Scientist: The target is the late competence development protein ComFB: MYVVKNLMEEVVQKYYEKIIDELDVCKCEKCKADVMALALNRLPPRYCVTEEGKMYVKLKELEIQFEIDIIAALAAAAYIVKNNMRHEERDCKNEM

The starting nanobody, numbered sequentially along its chain, is: EVQLVESGGGLVQAGGSLRLSCVASGITLSNFFIAWYRQPPGNERDWVATILKSLTYYADSVKGRFTVSRDNAKNTLYLQMNSLEPEDTATYYCWDLTRQIWGQGTLVTVSS

Folding the sequences together gives this model.
Amino acid sequence: MYVVKNLMEEVVQKYYEKIIDELDVCKCEKCKADVMALALNRLPPRYCVTEEGKMYVKLKELEIQFEIDIIAALAAAAYIVKNNMRHEERDCKNEM
Amino acid sequence: EVQLVESGGGLVQAGGSLRLSCVASGITLSNFFIAWYRQPPGNERDWVATILKSLTYYADSVKGRFTVSRDNAKNTLYLQMNSLEPEDTATYYCWDLTRQIWGQGTLVTVSS
Repeated sequence: MYVVKNLMEEVVQKYYEKIIDELDVCKCEKCKADVMALALNRLPPRYCVTEEGKMYVKLKELEIQFEIDIIAALAAAAYIVKNNMRHEERDCKNEM
Repeated sequence: EVQLVESGGGLVQAGGSLRLSCVASGITLSNFFIAWYRQPPGNERDWVATILKSLTYYADSVKGRFTVSRDNAKNTLYLQMNSLEPEDTATYYCWDLTRQIWGQGTLVTVSS
């Protein structure tokens, strides 16, 4: 079965999980979604047509090519979320 | 304003060592994440190393020879460069990952 997918979403999700504790930002679902959206908007989309069983190879190629760009995008996104969170912290306070 | 100033560059013979510093001002220490880049003469800027809170990353070309570290009390990050080769000749920049700010650069020349 063939799918069309932006593989950058998968790779960024993987790096979020690897480095989020380094970034000093709330990990609630709302803040996670905000960080993911901001990071993805800083990165080029990588739409691919692939068989589902072969997606791992394409993901690894993206990781090699974009690792530092992804880390930087997540760090910048986390900084924005952290600064804006101070104005709307009600739901996030108990998770930090 | 947030500023990054690199220092410690100079002329060194192949096989030698050099320690670069990146001093930050105008920011708090806890969220200061830095990448080191270098721009060889006539070439594009290449990534060298990154330090987050505790995680470090290195380009394959410098693994085992270069080490990044931080001194939060001095608001300073270091790049220790050992076993230098002529190919390491470049202007070295620090870059703040979170604020997207570059330093002015410090020149390293490795003679054969």

All structures and binding outcomes here are computed predictions, with no measurements behind them.

Is the design with binder lysine 53 to asparagine and arginine 99 to asparagine a predicted improvement over the start?

Colleague: No, it's a step backward. In CDR2, Lys53 rests against target Glu22 and hydrogen-bonds to it through its own backbone, whereas Asn53 only bonds to that residue's backbone. In CDR3, Asn99 scarcely reaches target Tyr79, which Arg99 lies against. Neighboring binder residues also loosen around Glu22, so either edit could be responsible.

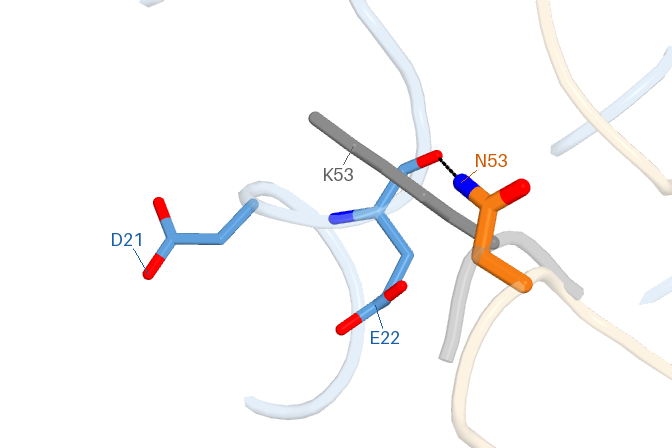
Lysine 53 to asparagine, with the old side chain gray, the new one orange, and target Asp21 and Glu22 blue. Only one of the repeated predictions is pictured each time, with dashes for its possible hydrogen bonds; the discussion ignores those that don't recur across predictions.

Scientist: Do phenylalanine 33 to proline and glutamine 100 to glutamate make a better or a worse binder in the predictions?

Colleague: A better binder. In CDR1, position 33 trades contact with target Leu23 for Ala75. In CDR3, Gln100 only brushes target Arg42, while the negatively charged Glu100 forms a salt bridge with it. That pairing is a plausible cause, though the edits come together. Both carry forward.

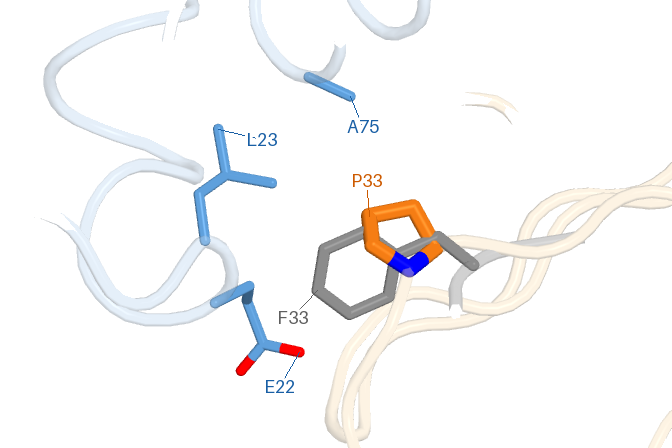
Phenylalanine 33 to proline, with target Glu22, Leu23 and Ala75.

Scientist: Is the expected effect of threonine 50 to phenylalanine and arginine 99 to phenylalanine positive, negative or null?

Colleague: Strongly negative, with no reliable placement on the target. Thr50 in CDR2 grazes target Ile68 and may lack room for a ring, while Phe99 replaces the arginine lying against target Tyr79. Neither can be singled out.

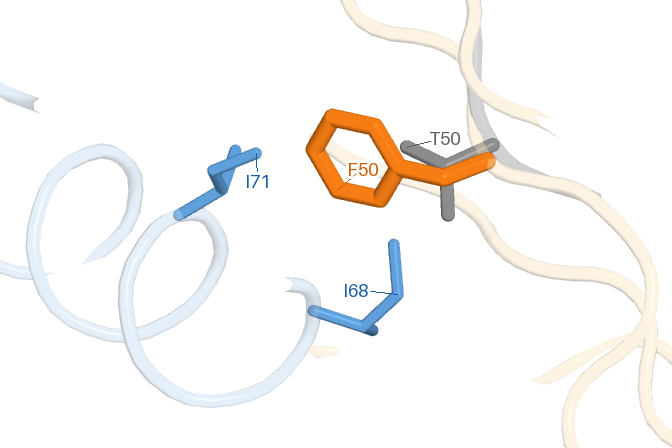
Threonine 50 to phenylalanine, with target Ile68 and Ile71.

Scientist: With leucine 55 to arginine and glutamate 100 to aspartate, does modelled binding retain, exceed or fall short of the best design so far?

Colleague: It falls far short. Arg55 in CDR2 keeps leucine's contacts with target Glu22, but Asp100 loses the salt bridge to target Arg42, perhaps because it is one carbon shorter. Binder Leu52 and Thr98 also slip off target Ile71 and Ala75. The lost bridge is a suspect, though Arg55 may contribute.

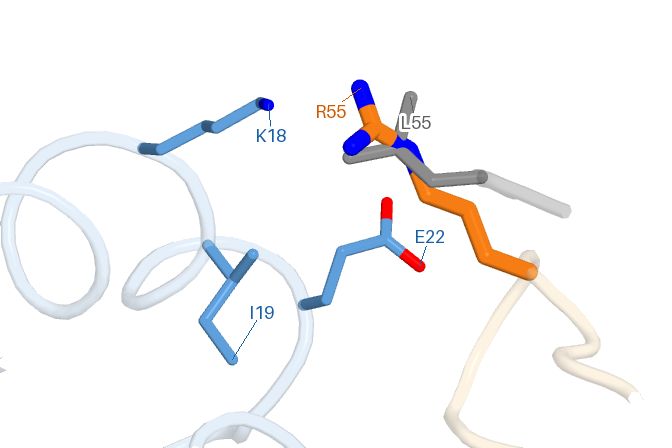
Leucine 55 to arginine, with target Lys18, Ile19 and Glu22.

Scientist: Is tyrosine 57 to glutamate predicted to outperform the best design so far?

Colleague: No, it underperforms. The Tyr57 ring in CDR2 covers target Glu67, Ile68 and Ile71. Glutamate gains a salt bridge to target Lys18, but abandons that surface and puts a negative charge near Glu67. Binder Leu52 loses target Ile71 too. Covering the hydrophobic patch seems worth more than the new charge pair.

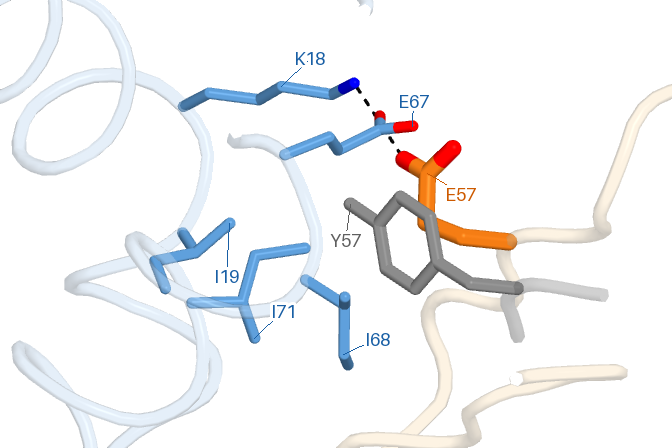
Tyrosine 57 to glutamate, with target Lys18, Ile19, Glu67, Ile68 and Ile71.

Scientist: Is leucine 52 to serine an improvement in the predictions?

Colleague: No, it's a large step backward, and the binding arrangement becomes uncertain. Leu52 in CDR2 nestles against target Ile19, Glu22 and Ile71, linking two helical stretches. Small, polar serine probably cannot fill that largely hydrophobic space.

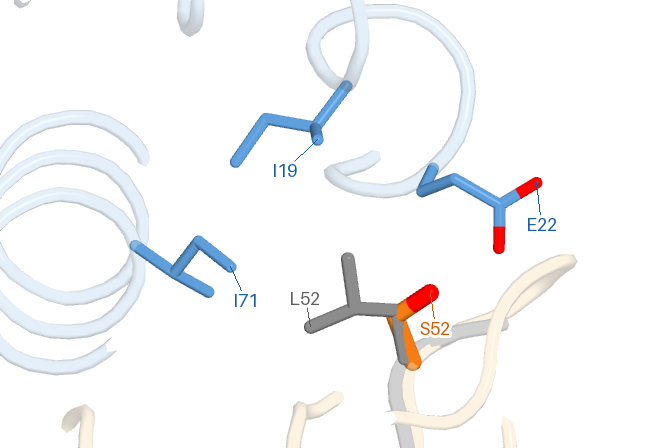
Leucine 52 to serine, laid onto the earlier design's pose, with target Ile19, Glu22 and Ile71.

Scientist: Would you expect a better or a worse binder from lysine 53 to tyrosine and leucine 97 to valine?

Colleague: A much worse one, with no dependable model of the complex. Lys53 normally sits against target Glu22, and Leu97 in CDR3 covers target Ala72 and Ala75. A rigid ring might disturb the first site, and shorter valine might underfill the second, but the effects can't be separated.

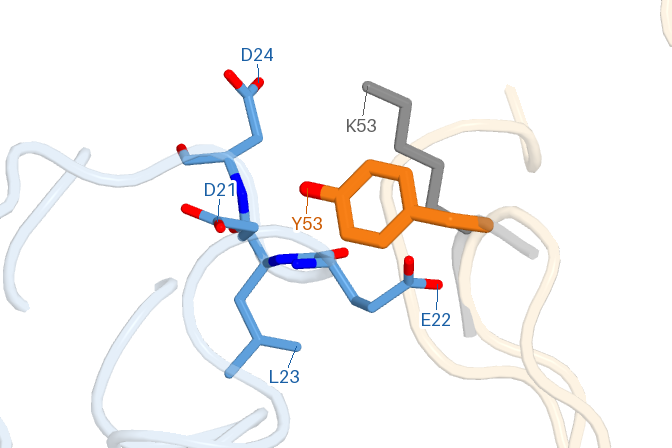
Lysine 53 to tyrosine, laid onto the earlier design's pose, with target Asp21, Glu22, Leu23 and Asp24.

Scientist: What is the computed effect on affinity of leucine 52 to phenylalanine and leucine 97 to alanine?

Colleague: Strongly negative. Phe52 exchanges target Ile19 for Leu23, and the backbone of binder residues 53 to 55 loses its hydrogen bonds to target Glu22. Ala97 loses target Ala75 and only skims Ala72 and Arg42. The larger ring may displace CDR2 while alanine leaves a gap under CDR3.

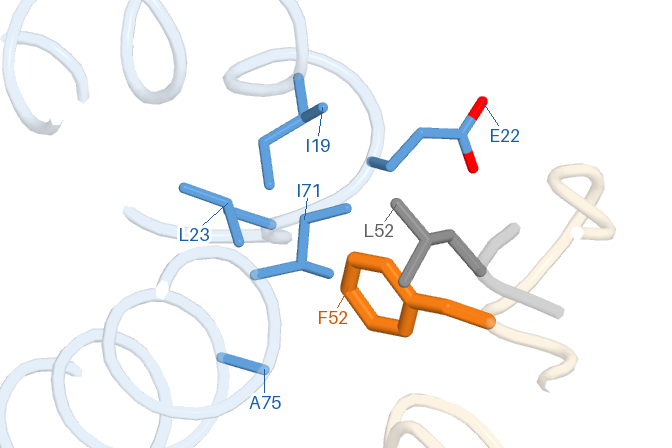
Leucine 52 to phenylalanine, with target Ile19, Glu22, Leu23, Ile71 and Ala75.

Scientist: Does threonine 98 to asparagine retain, exceed or fall short of the predicted binding of the best design so far?

Colleague: It exceeds it. Thr98 in CDR3 touches target Ala75 and Tyr79. Asn98 keeps only Tyr79, but binder Arg99 now hydrogen-bonds to that tyrosine. The edit may help by letting the loop position its neighbor better, and it carries forward.

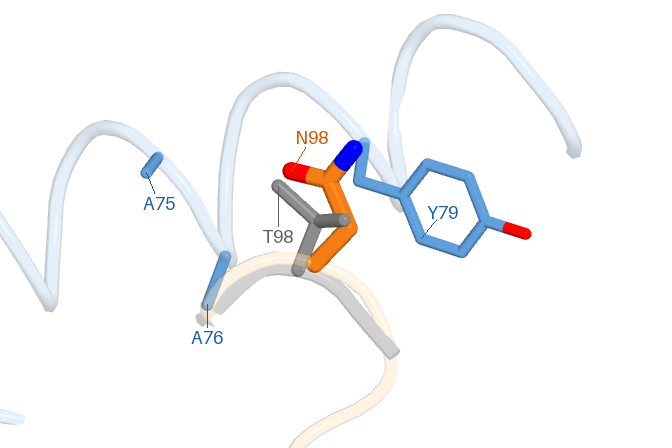
Threonine 98 to asparagine, with target Ala75, Ala76 and Tyr79.

Scientist: Does serine 54 to threonine outperform that design in the predictions?

Colleague: No, they perform alike. Both residues hydrogen-bond to target Glu22 from CDR2, through backbone and side chain. Threonine preserves the hydroxyl, and its extra methyl seems to add little. Serine stays for now.

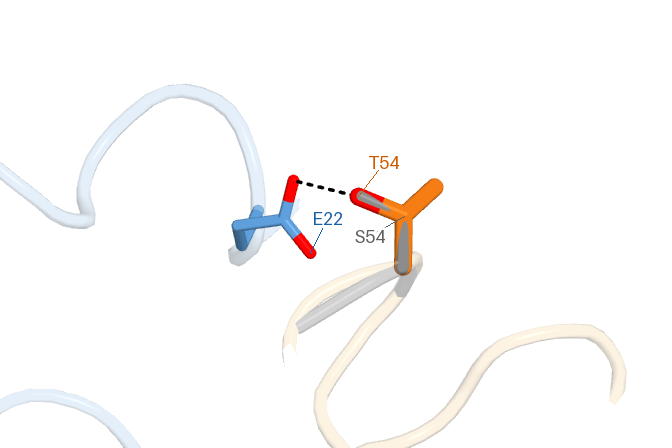
Serine 54 to threonine, with target Glu22.

Scientist: Is leucine 55 to lysine an expected improvement?

Colleague: No, it's on par, so leucine stays. Lys55 keeps the contact and backbone hydrogen bond with target Glu22, and adds a bond to the backbone of target Lys18. An extra hydrogen bond need not help, possibly because water satisfies those groups equally well.

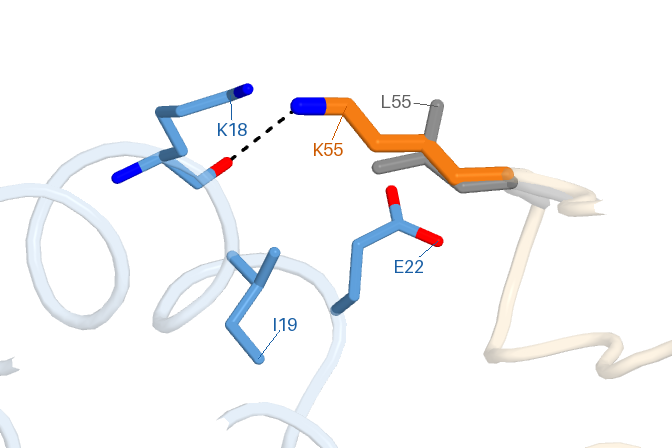
Leucine 55 to lysine, with target Lys18, Ile19 and Glu22.

Scientist: Do asparagine 98 to serine and glutamate 100 to glutamine give a better or a worse predicted binder?

Colleague: Neither; it stays comparable, and the edits aren't kept. Ser98 still meets target Tyr79, now joined by binder Phe32. Gln100 replaces the salt bridge to target Arg42 with a hydrogen bond and loses contact with target Ala76. A neutral partner for Arg42 apparently suffices in this combination.

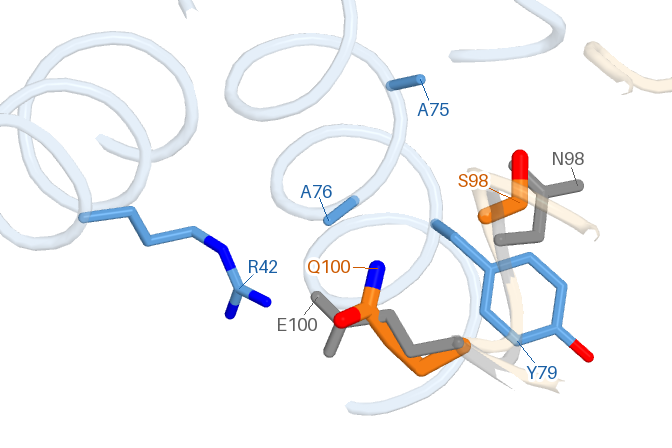
Asparagine 98 to serine and glutamate 100 to glutamine, with target Arg42, Ala75, Ala76 and Tyr79.

Scientist: Is the modelled effect of leucine 55 to glutamine and asparagine 98 to valine positive, negative or null?

Colleague: Negative. Gln55 makes the same contacts as the tolerated lysine. Val98 touches target Ala75 as well as Tyr79, but binder Leu97 loses Ala75 and Arg99 loses its hydrogen bond to Tyr79. Valine branches like the original threonine, which makes it the likelier cause, though it isn't tested alone.

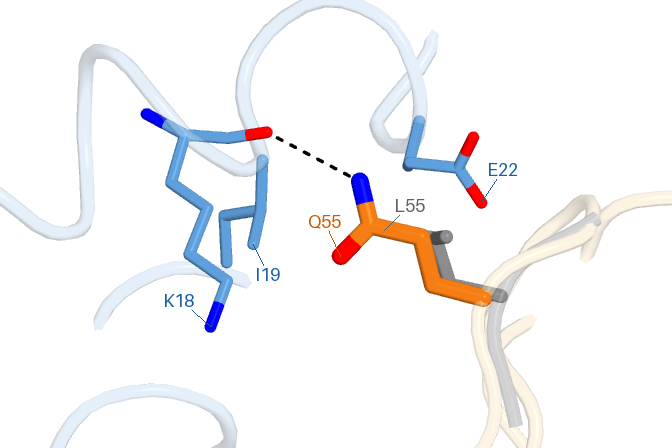
Leucine 55 to glutamine, with target Lys18, Ile19 and Glu22.

Scientist: How does predicted binding with proline 33 to isoleucine compare with the best design so far?

Colleague: It is retained, and proline stays. By now Pro33 only brushes target Leu23 and Ala75, as does isoleucine. Binder Asn98 gains a hydrogen bond to the backbone of target Ala75, while Leu97 loses target Ala72. Position 33 looks peripheral.

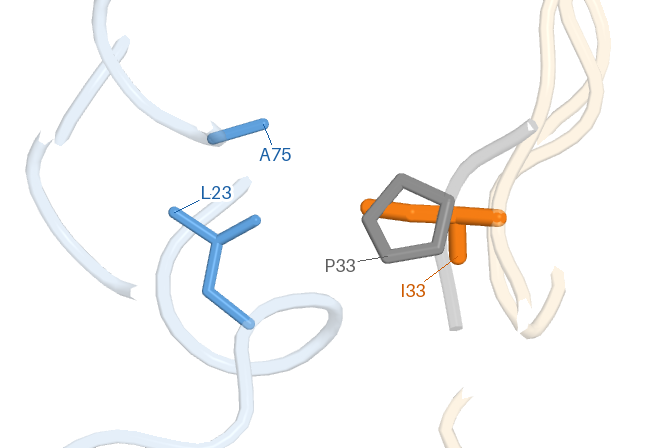
Proline 33 to isoleucine, with target Leu23 and Ala75.

Scientist: Are serine 54 to glutamine and arginine 99 to glycine expected to outperform the best design so far?

Colleague: No, they underperform. Gln54 keeps the backbone bond to target Glu22 but lacks the one from serine's hydroxyl. Gly99 has no side chain to lie against target Tyr79 or bond with it. Binder Phe32 picks up contact with that tyrosine, apparently without making up for these losses.

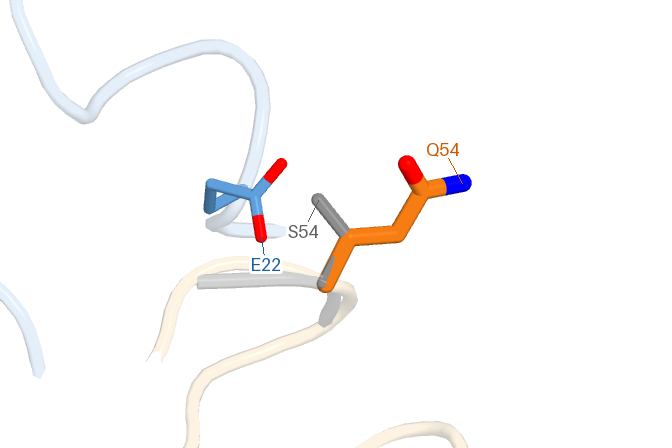
Serine 54 to glutamine, with target Glu22.

Scientist: Is the design with proline 33 to arginine and glutamate 100 to tyrosine a predicted improvement?

Colleague: No, it's a large step backward. Arg33 presses more closely against target Leu23 and Ala75 and bonds to the backbone of target Glu22. Tyr100 swaps the salt bridge with target Arg42 for a hydrogen bond and loses target Ala76. The design with glutamine tolerates that swap, so the contacts don't readily explain the drop. The bulk of either new residue may matter.

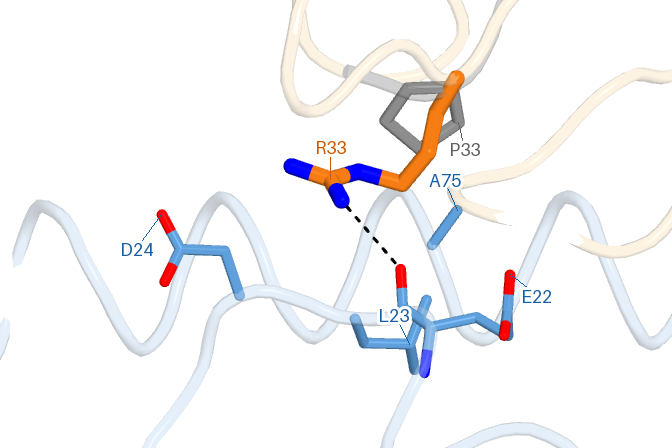
Proline 33 to arginine, with target Glu22, Leu23, Asp24 and Ala75.

Scientist: Do leucine 29 to alanine and serine 54 to threonine make a better or a worse binder in the predictions?

Colleague: A better binder, and both edits carry forward. Thr54 keeps serine's hydrogen bonds to target Glu22, and neither residue at position 29, in CDR1, has lasting contact with the target. Since Thr54 alone is neutral, Ala29 or the combination seems responsible, but the contacts don't show why.

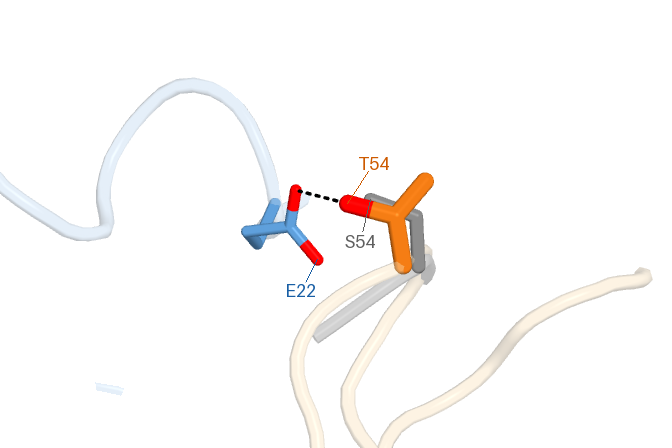
Serine 54 to threonine, with target Glu22.

Scientist: What is the computed effect of proline 33 to aspartate and tyrosine 57 to tryptophan?

Colleague: Null, so neither is kept. Asp33 stays at the fringe of target Leu23 and Ala75. Trp57 still covers target Ile68 and Ile71, trading Glu67 for Ile19. Another aromatic ring seems able to do tyrosine's job.

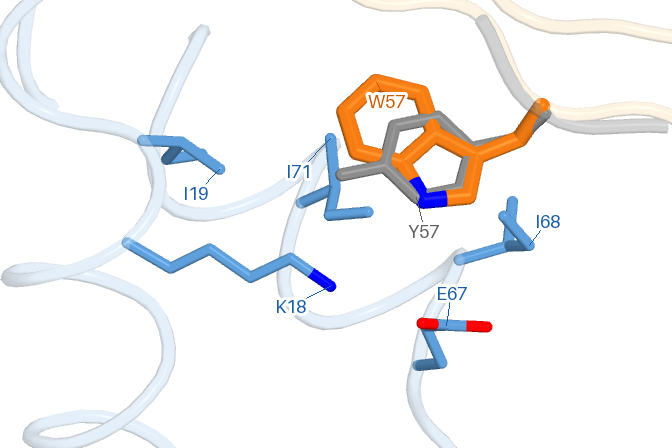
Tyrosine 57 to tryptophan, with target Lys18, Ile19, Glu67, Ile68 and Ile71.

Scientist: With tyrosine 57 to arginine and asparagine 98 to leucine, is predicted binding retained, exceeded or reduced?

Colleague: It falls far short. Arg57 forms a salt bridge with target Glu67, but leaves the isoleucines and brings positive charge near target Lys18. This mirrors glutamate: either charge finds both a partner and a repelling neighbor. Leu98 touches target Ala75 and Tyr79, as threonine and valine do, and may share the blame.

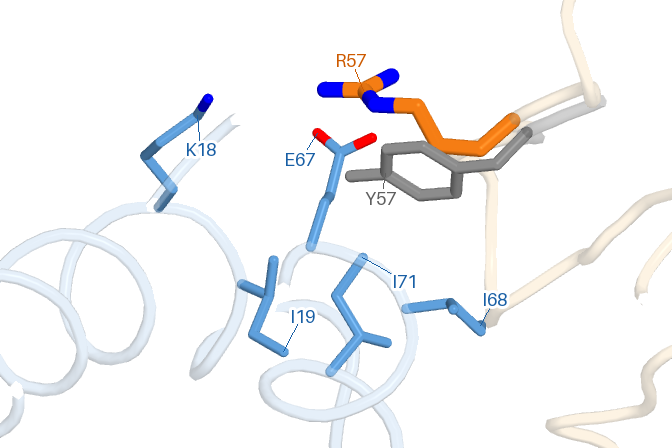
Tyrosine 57 to arginine, with target Lys18, Ile19, Glu67, Ile68 and Ile71.

Scientist: Which design is best overall?

Colleague: The one combining leucine 29 to alanine, phenylalanine 33 to proline, serine 54 to threonine, threonine 98 to asparagine and glutamine 100 to glutamate. It has a confidently modelled interface and is predicted to bind far better than the start.

Its sequence is: EVQLVESGGGLVQAGGSLRLSCVASGITASNFPIAWYRQPPGNERDWVATILKTLTYYADSVKGRFTVSRDNAKNTLYLQMNSLEPEDTATYYCWDLNREIWGQGTLVTVSS

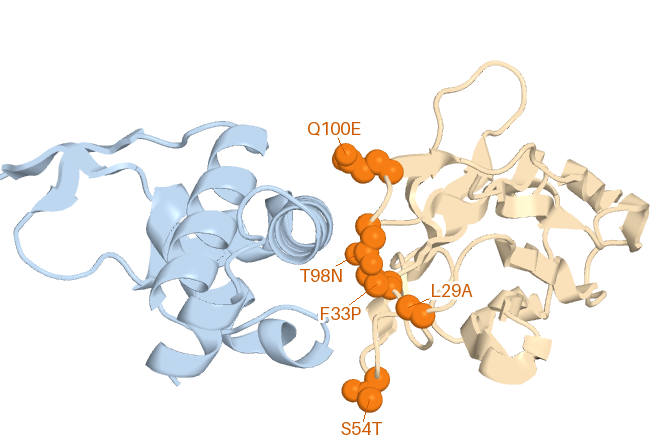
The whole final complex, with the target pale blue, the binder pale orange and the side chains that differ from the start as orange spheres.

Scientist: So what does this target want from a binder?

Colleague: The predictions favor hydrophobic cover for its helices, with well-placed polar contacts alongside. Binder Leu52 fits against target Ile19 and Ile71, an aromatic ring at 57 covers target Ile68 and Ile71, and framework Trp47 also meets Ile68. Binder Leu97 covers target Ala72 and Ala75.

Target Glu22 takes hydrogen bonds from the backbone of binder residues 53 to 55 and from a serine or threonine at 54. Target Tyr79 is best served by Arg99 beside a small polar residue at 98, and target Arg42 by glutamate, or possibly glutamine, at 100. Binder positions 33 and 55 allow some variety.

The predictions disfavor shrinking Leu52 or placing a charge at 57. Less certainly, since these edits come in pairs, they disfavor a ring at 50 or 52, a smaller residue at 97, a hydrophobic one at 98, aspartate or tyrosine at 100, and replacing Lys53 or Arg99. A new salt bridge is not expected to help when it costs the cover over the hydrophobic patch.